# A helical minibinder against an ArsR family regulator

The starting design is a 78-residue minibinder that lays two of its three helices against a DNA-binding transcriptional regulator of the ArsR family.

Target sequence: MESIAVVNALSALAHATRLEVFRCLVRAGEGGLAAGDLAQRLDVSPSTLSHHLAQLEHAHIVTATRQSRHIFYAVNFAQVRGLLGYLIEDCCEGAPALCGFTRITTGESCHAD

Starting design: GDDDDDDDDDDEERLRLMMEAVAVIYLAVVDEDGEPDLELLRRALAALARILSEQFPGYSELIEEAADEVWEEAKKRS

Predicted structure:
Amino acid sequence: MESIAVVNALSALAHATRLEVFRCLVRAGEGGLAAGDLAQRLDVSPSTLSHHLAQLEHAHIVTATRQSRHIFYAVNFAQVRGLLGYLIEDCCEGAPALCGFTRITTGESCHAD
Amino acid sequence: GDDDDDDDDDDEERLRLMMEAVAVIYLAVVDEDGEPDLELLRRALAALARILSEQFPGYSELIEEAADEVWEEAKKRS
Repeated sequence: MESIAVVNALSALAHATRLEVFRCLVRAGEGGLAAGDLAQRLDVSPSTLSHHLAQLEHAHIVTATRQSRHIFYAVNFAQVRGLLGYLIEDCCEGAPALCGFTRITTGESCHAD
Repeated sequence: GDDDDDDDDDDEERLRLMMEAVAVIYLAVVDEDGEPDLELLRRALAALARILSEQFPGYSELIEEAADEVWEEAKKRS
């Protein structure tokens, strides 16, 4: 997997609504969700959701399965695992300084609920 | 609202959302393996930050800030 493929896949997720769709599907797990359930959970119109799901499917982030009159969407875990594996493995080989990295500081917050 | 240079704001939001997407991808993998490892998320965020800084010169501070924000938020959710 090449870096441009990773950036293209993440660009498909780089939209507030598409990222929320993806979060819902991640939480749903391998079974995924029917498009109607997704629309209800996200409180978006079916046409808006269909547009975003098409973009995610085009980027291979999700898969669509027809079951009779319903379309189920699920995370494409092979693609997602490949994206993460690429980032983790190439970090150490492609950028040794990043592997000896400075710590990301934690933010202090009194209001973290 | 400006009409002329709102594209720069869209690029910043897009880059922030790309960093956030890494955390969501991490959750998908973690749920399958059953053990959270924030070091893996931190490494993935650092790797994407480097890739994006090379492709978007001049955004490196914003990209690093976004990675830090995503990592801190992920720690709160753990």

Binder helix 1 supplies most of the interface: A21 meets target L13, V24 lies against target L19, F22 and R23, and I25 reaches target L13, F22 and V80. Helix 2 runs along target L87 and I88. All structures and outcomes here come from computer prediction, with nothing measured at the bench.

Each set of mutations is made in the binder and judged against the working design, the best so far, which is initially the starting design.

## The edges of the helix pair

What does R14F/L17H/D31I/L52Y do?

Prediction: The modelled interface deteriorates. Binder F14 gains target S11, H17 adds target A16 and L19, and I31 and Y52 firm up faint contacts with target V26 and V7. However, binder E20 loses its salt bridge to target R23, and I25 leaves target L13. These losses may outweigh the extra packing.

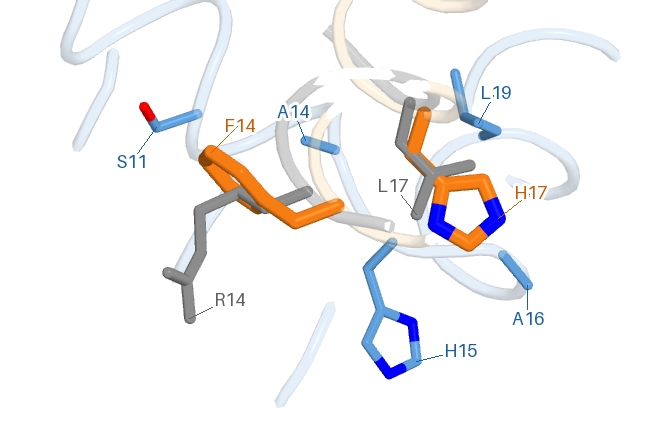
L17H and R14F near target S11, A14, H15 and L19, with old side chains gray, new ones orange and target residues blue. Dashes in these pictures mark polar contacts in a single prediction; the discussion ignores those that don't recur across predictions.

How does M18G/E20I/R43Q/R50K fare?

Prediction: The modelled interface deteriorates sharply, and the binder cannot be placed reliably. Glycine removes the side chain that covered target V7 and L10, while isoleucine cannot replace the salt bridge to target R23. Either could matter, as could changing binder R43, which rested on target F101.

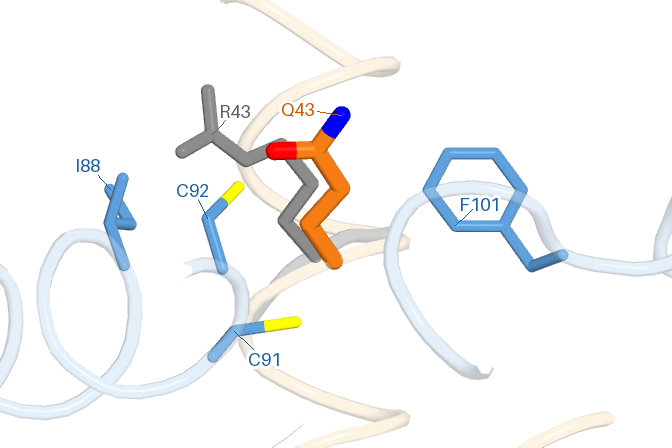
R43Q laid onto the earlier pose, near target I88, C91, C92 and F101.

What follows from A28F/E32Y/L48Y/E72R?

Prediction: The modelled interface deteriorates and the pose shifts. Binder F28 adds target R23 and Y48 adds target V7 and L87, but Y32 gives up the glutamate's salt bridge to target R81. Binder V29 also leaves target R81 and L84, suggesting that the new rings displace helix 1.

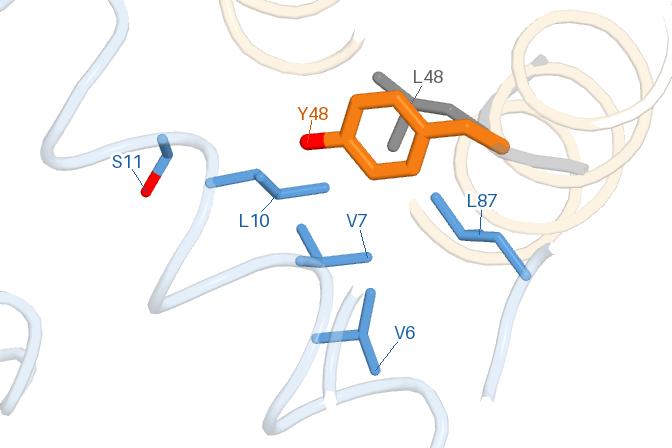
L48Y near target V7, L10 and L87, with the old binder laid onto the new pose.

What happens with R14W/L48V/I51N/D68N?

Prediction: There is a large deterioration in the modelled interface. Binder position 48 trades target L10 for L87, and polar N51 leaves target S3 and only grazes D90. Helix 1 also loses contacts with target F22 and L87, so looser hydrophobic packing is a plausible cause.

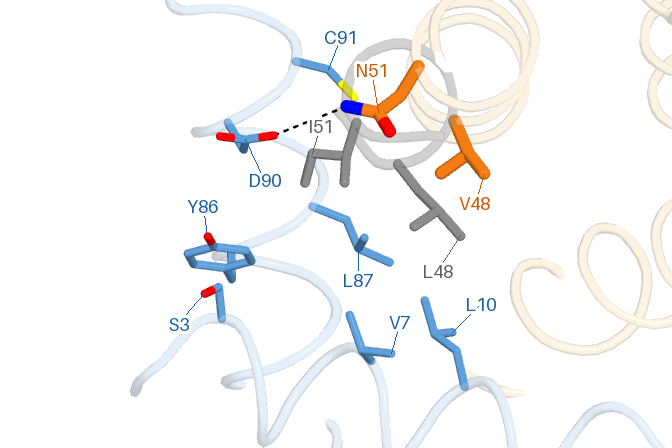
I51N and L48V with target S3, L10, L87 and D90.

## Helix 1 and the hydrophobic center

How does the interface respond to L17M/I25R/L48V/E72Y?

Prediction: The modelled interface deteriorates severely, leaving no dependable pose. Binder I25 sat among nonpolar target L13, F22 and V80. Burying arginine's charge there is probably costly, although the accompanying mutations may contribute.

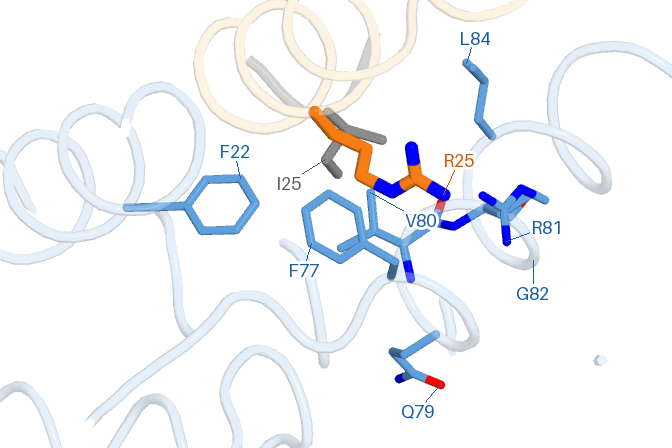
I25R laid onto the earlier pose, near target F22, V80, R81 and L84.

What comes of A21K/R42F/R50K/R77K?

Prediction: The modelled interface deteriorates greatly, and the binder's placement becomes uncertain. A21K is the likeliest cause, since it puts a long, charged chain where a methyl group met target L13. The other mutated positions did little packing against the target.

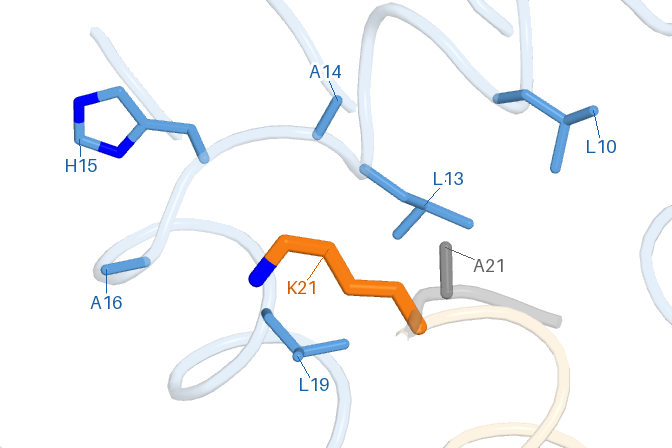
A21K among target L10, L13, A14 and L19.

Where does A21I/L40Y/R43S/K75L lead?

Prediction: This design's modelled interface deteriorates steeply. Binder I21 adds target L10, A14 and L19, but its neighbor I25 loses target L13. Binder Y40 keeps target I88, while S43 gives up target F101. Even a hydrophobic side chain at position 21 may be too large for the helix to seat well.

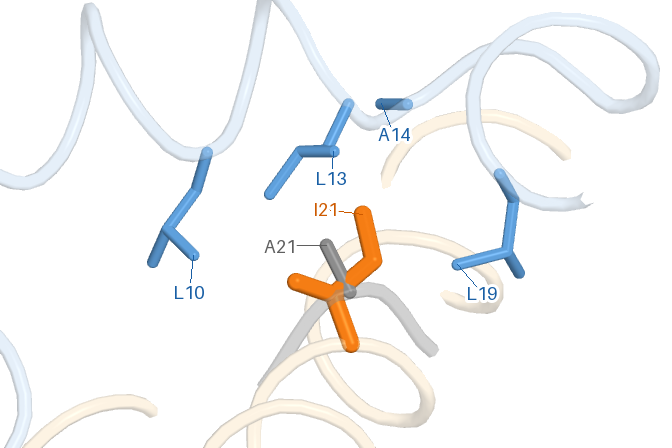
A21I with target L10, L13, A14 and L19.

What is the effect of L17K/E20Q/I25E/E32R?

Prediction: The modelled interface deteriorates heavily, with no trustworthy pose. Binder E25 brings a negative charge to the nonpolar patch around target L13 and F22. E20Q and E32R also remove the acidic partners of target R23 and R81, so several explanations compete.

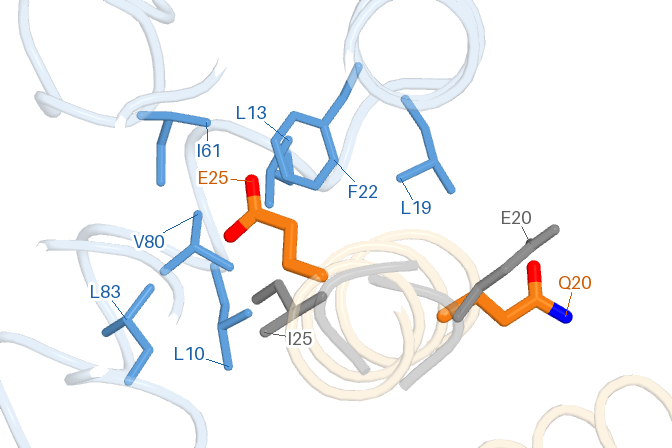
I25E and E20Q laid onto the earlier pose, near target L13, L19, F22 and V80.

How does A21M/V22L/V29I/D31N compare?

Prediction: The modelled interface deteriorates drastically, and no reliable arrangement emerges. Binder positions 21, 22 and 29, which faced target L13, L87 and L84 respectively, all grow at once. Crowding is plausible, especially given the other designs that enlarge A21. The working design is still the starting one.

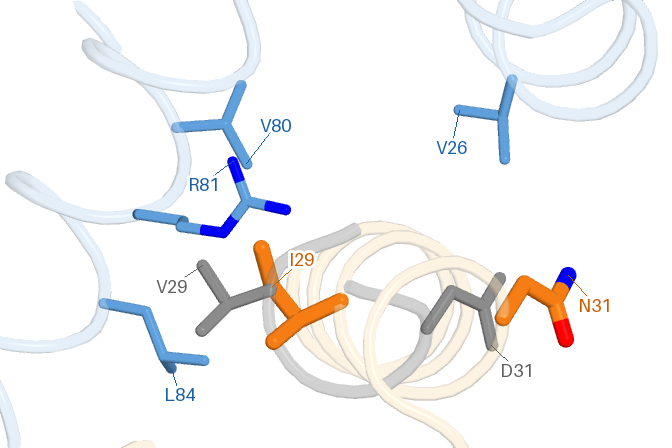
V29I and D31N beside target V26, V80, R81 and L84.

## Around target L84, Y86 and L87

What does V29I/V30L/D31G/A47K bring?

Prediction: The modelled interface improves, and this becomes the working design. In a shifted pose, binder I29 adds target F77 and V80, and L30 reaches target L84. Binder K47 lies along target Y86 and L87 and hydrogen-bonds to the Y86 backbone, a role that suits lysine's nonpolar stem and charged tip. Binder G31 makes no lasting contact, and E32 loses its salt bridge to target R81 but escapes the like charge of target E30. No single mutation can take the credit.

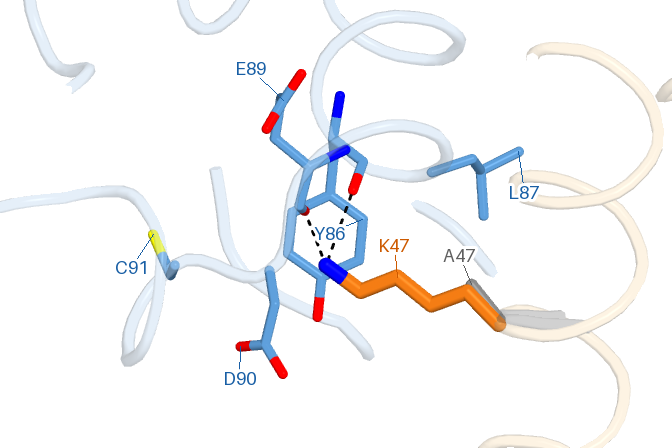
A47K near target Y86, L87 and D90, with the old binder laid onto the new pose.

What happens when A21I/D37E/K47D/L48F is added?

Prediction: The modelled interface deteriorates sharply, and the pose can no longer be trusted. Aspartate cannot donate lysine's hydrogen bond to target Y86 and may be repelled by target D90. Added bulk at binder positions 21 and 48, which faced target L13 and L10, could also interfere.

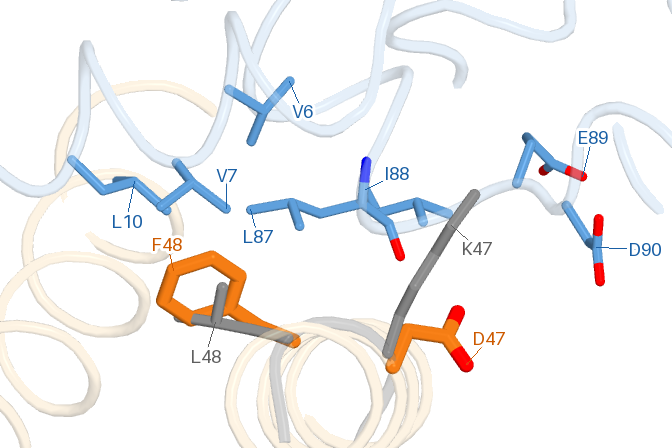
K47D and L48F laid onto the earlier pose, near target V7, L10, L87 and D90.

## Around target R23

How does V24D/L30V/E39D/V70T fare?

Prediction: The modelled interface holds about level, so the working design stays. Binder D24 forms a salt bridge with target R23 but gives up target L19, while returning position 30 to valine loses target L84. Gain and loss may cancel. Binder positions 39 and 70 have no steady target contact.

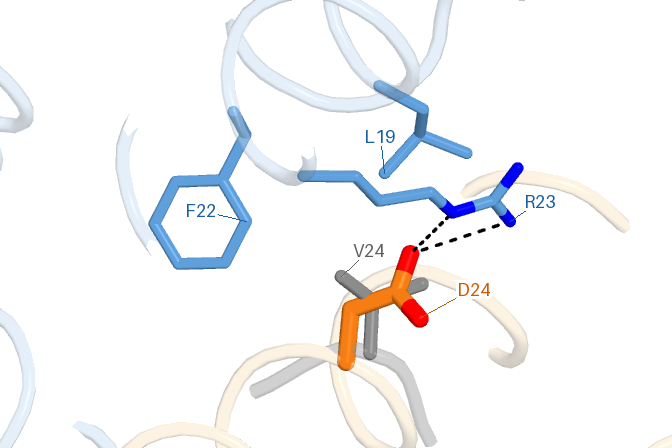
V24D with target L19, F22 and R23.

What results from R14E/V24D/L48G/S60T?

Prediction: The modelled interface improves, and these mutations are carried forward. Binder D24 again pairs with target R23, this time keeping target L19, with binder L30 still present. Binder E14 hydrogen-bonds to target S11, where arginine only brushed target A14. Binder G48 gives up target L10, Y26 gains target L84, and T60 stays off the interface. The new polar pairings probably help, though neither is tested alone.

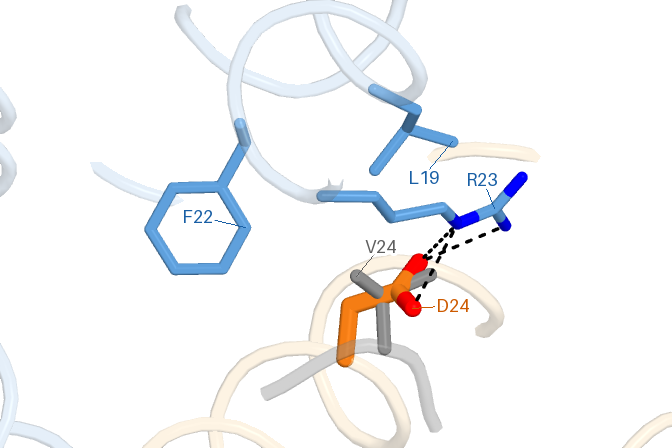
V24D beside target L19, F22 and R23.

What does V22I/A28R/E39Q/R43E do?

Prediction: The modelled interface deteriorates. Binder A28 fitted against target F22 and V26, whereas R28 sits close to the positive charges of target R23 and R27. Repulsion may outweigh the contacts that binder I22 and E43 gain with target L87 and C91.

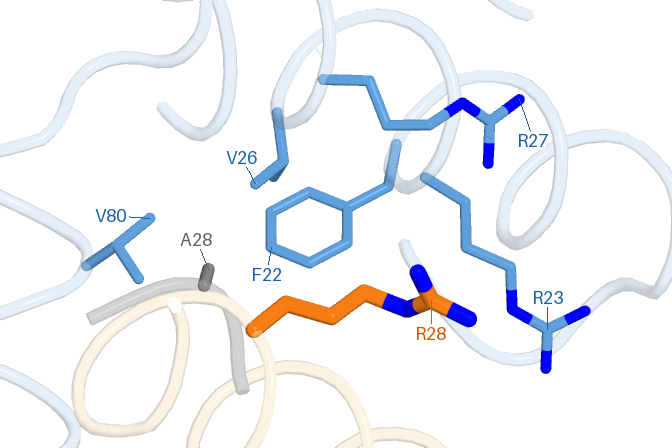
A28R near target F22, R23, V26 and R27.

## Helix 2 and target D90

What follows from L17D/D37P/L40P/K47E?

Prediction: A large deterioration of the modelled interface follows. Binder E47 loses the hydrogen bond to target Y86 and places a negative charge beside target D90. Binder D17 keeps target A14 but loses H15 and L19, and proline at position 40 may also strain helix 2.

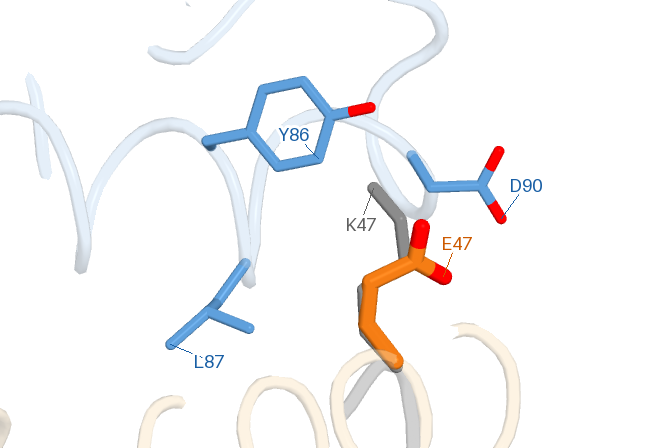
K47E with target Y86, L87 and D90.

How does A28K/D37F/R50E/I51V compare?

Prediction: The modelled interface deteriorates greatly. Reversing the charge at binder position 50 removes a salt bridge to target D90, and binder K47 loses its hydrogen bond to target Y86, although V51 still touches that tyrosine. Binder K28 also loses target F22. Weaker polar anchoring of helix 2 is a likely contributor.

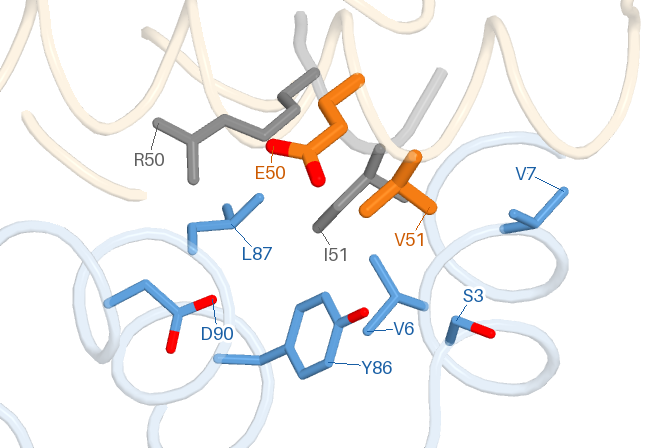
I51V and R50E near target Y86, L87 and D90.

## The whole interface

The best design carries R14E/V24D/V29I/V30L/D31G/A47K/L48G/S60T. Its modelled interface is greatly improved over the start and is predicted with confidence.

Final design: GDDDDDDDDDDEEELRLMMEAVADIYLAILGEDGEPDLELLRRALAKGARILSEQFPGYTELIEEAADEVWEEAKKRS

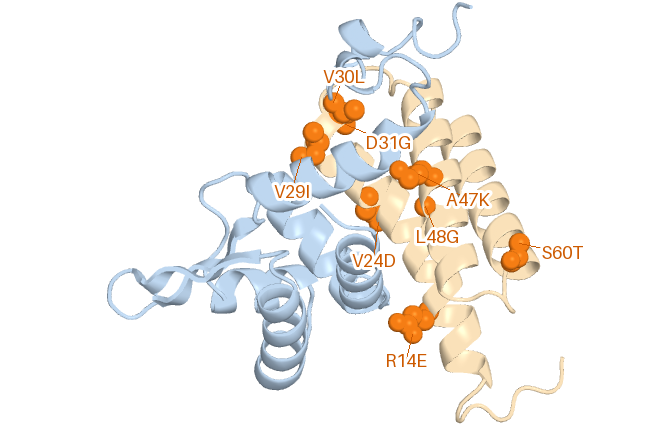
The final complex, with the target pale blue, the binder pale orange and side chains that differ from the start as orange spheres.

The predictions favor a closely fitting hydrophobic face on binder helix 1. Alanines at 21 and 28 sit against target L13 and F22/V26, with binder L17, M18 and I25 supplying larger nonpolar side chains. Binder Y26, I29 and L30 gather around target L84.

Around that face, they favor complementary polar groups: binder E14 for target S11, D24 for target R23, K47 for the backbone of target Y86, and R50 for target D90. Binder position 48 can do without a side chain in this setting.

Because mutations come in groups, these preferences remain inferences. The predictions argue against enlarging binder A21, charging position 25, putting bulky or positive residues at 28, and placing acids at 47 or 50. They also suggest that extra contacts are of little use when they unseat the central packing.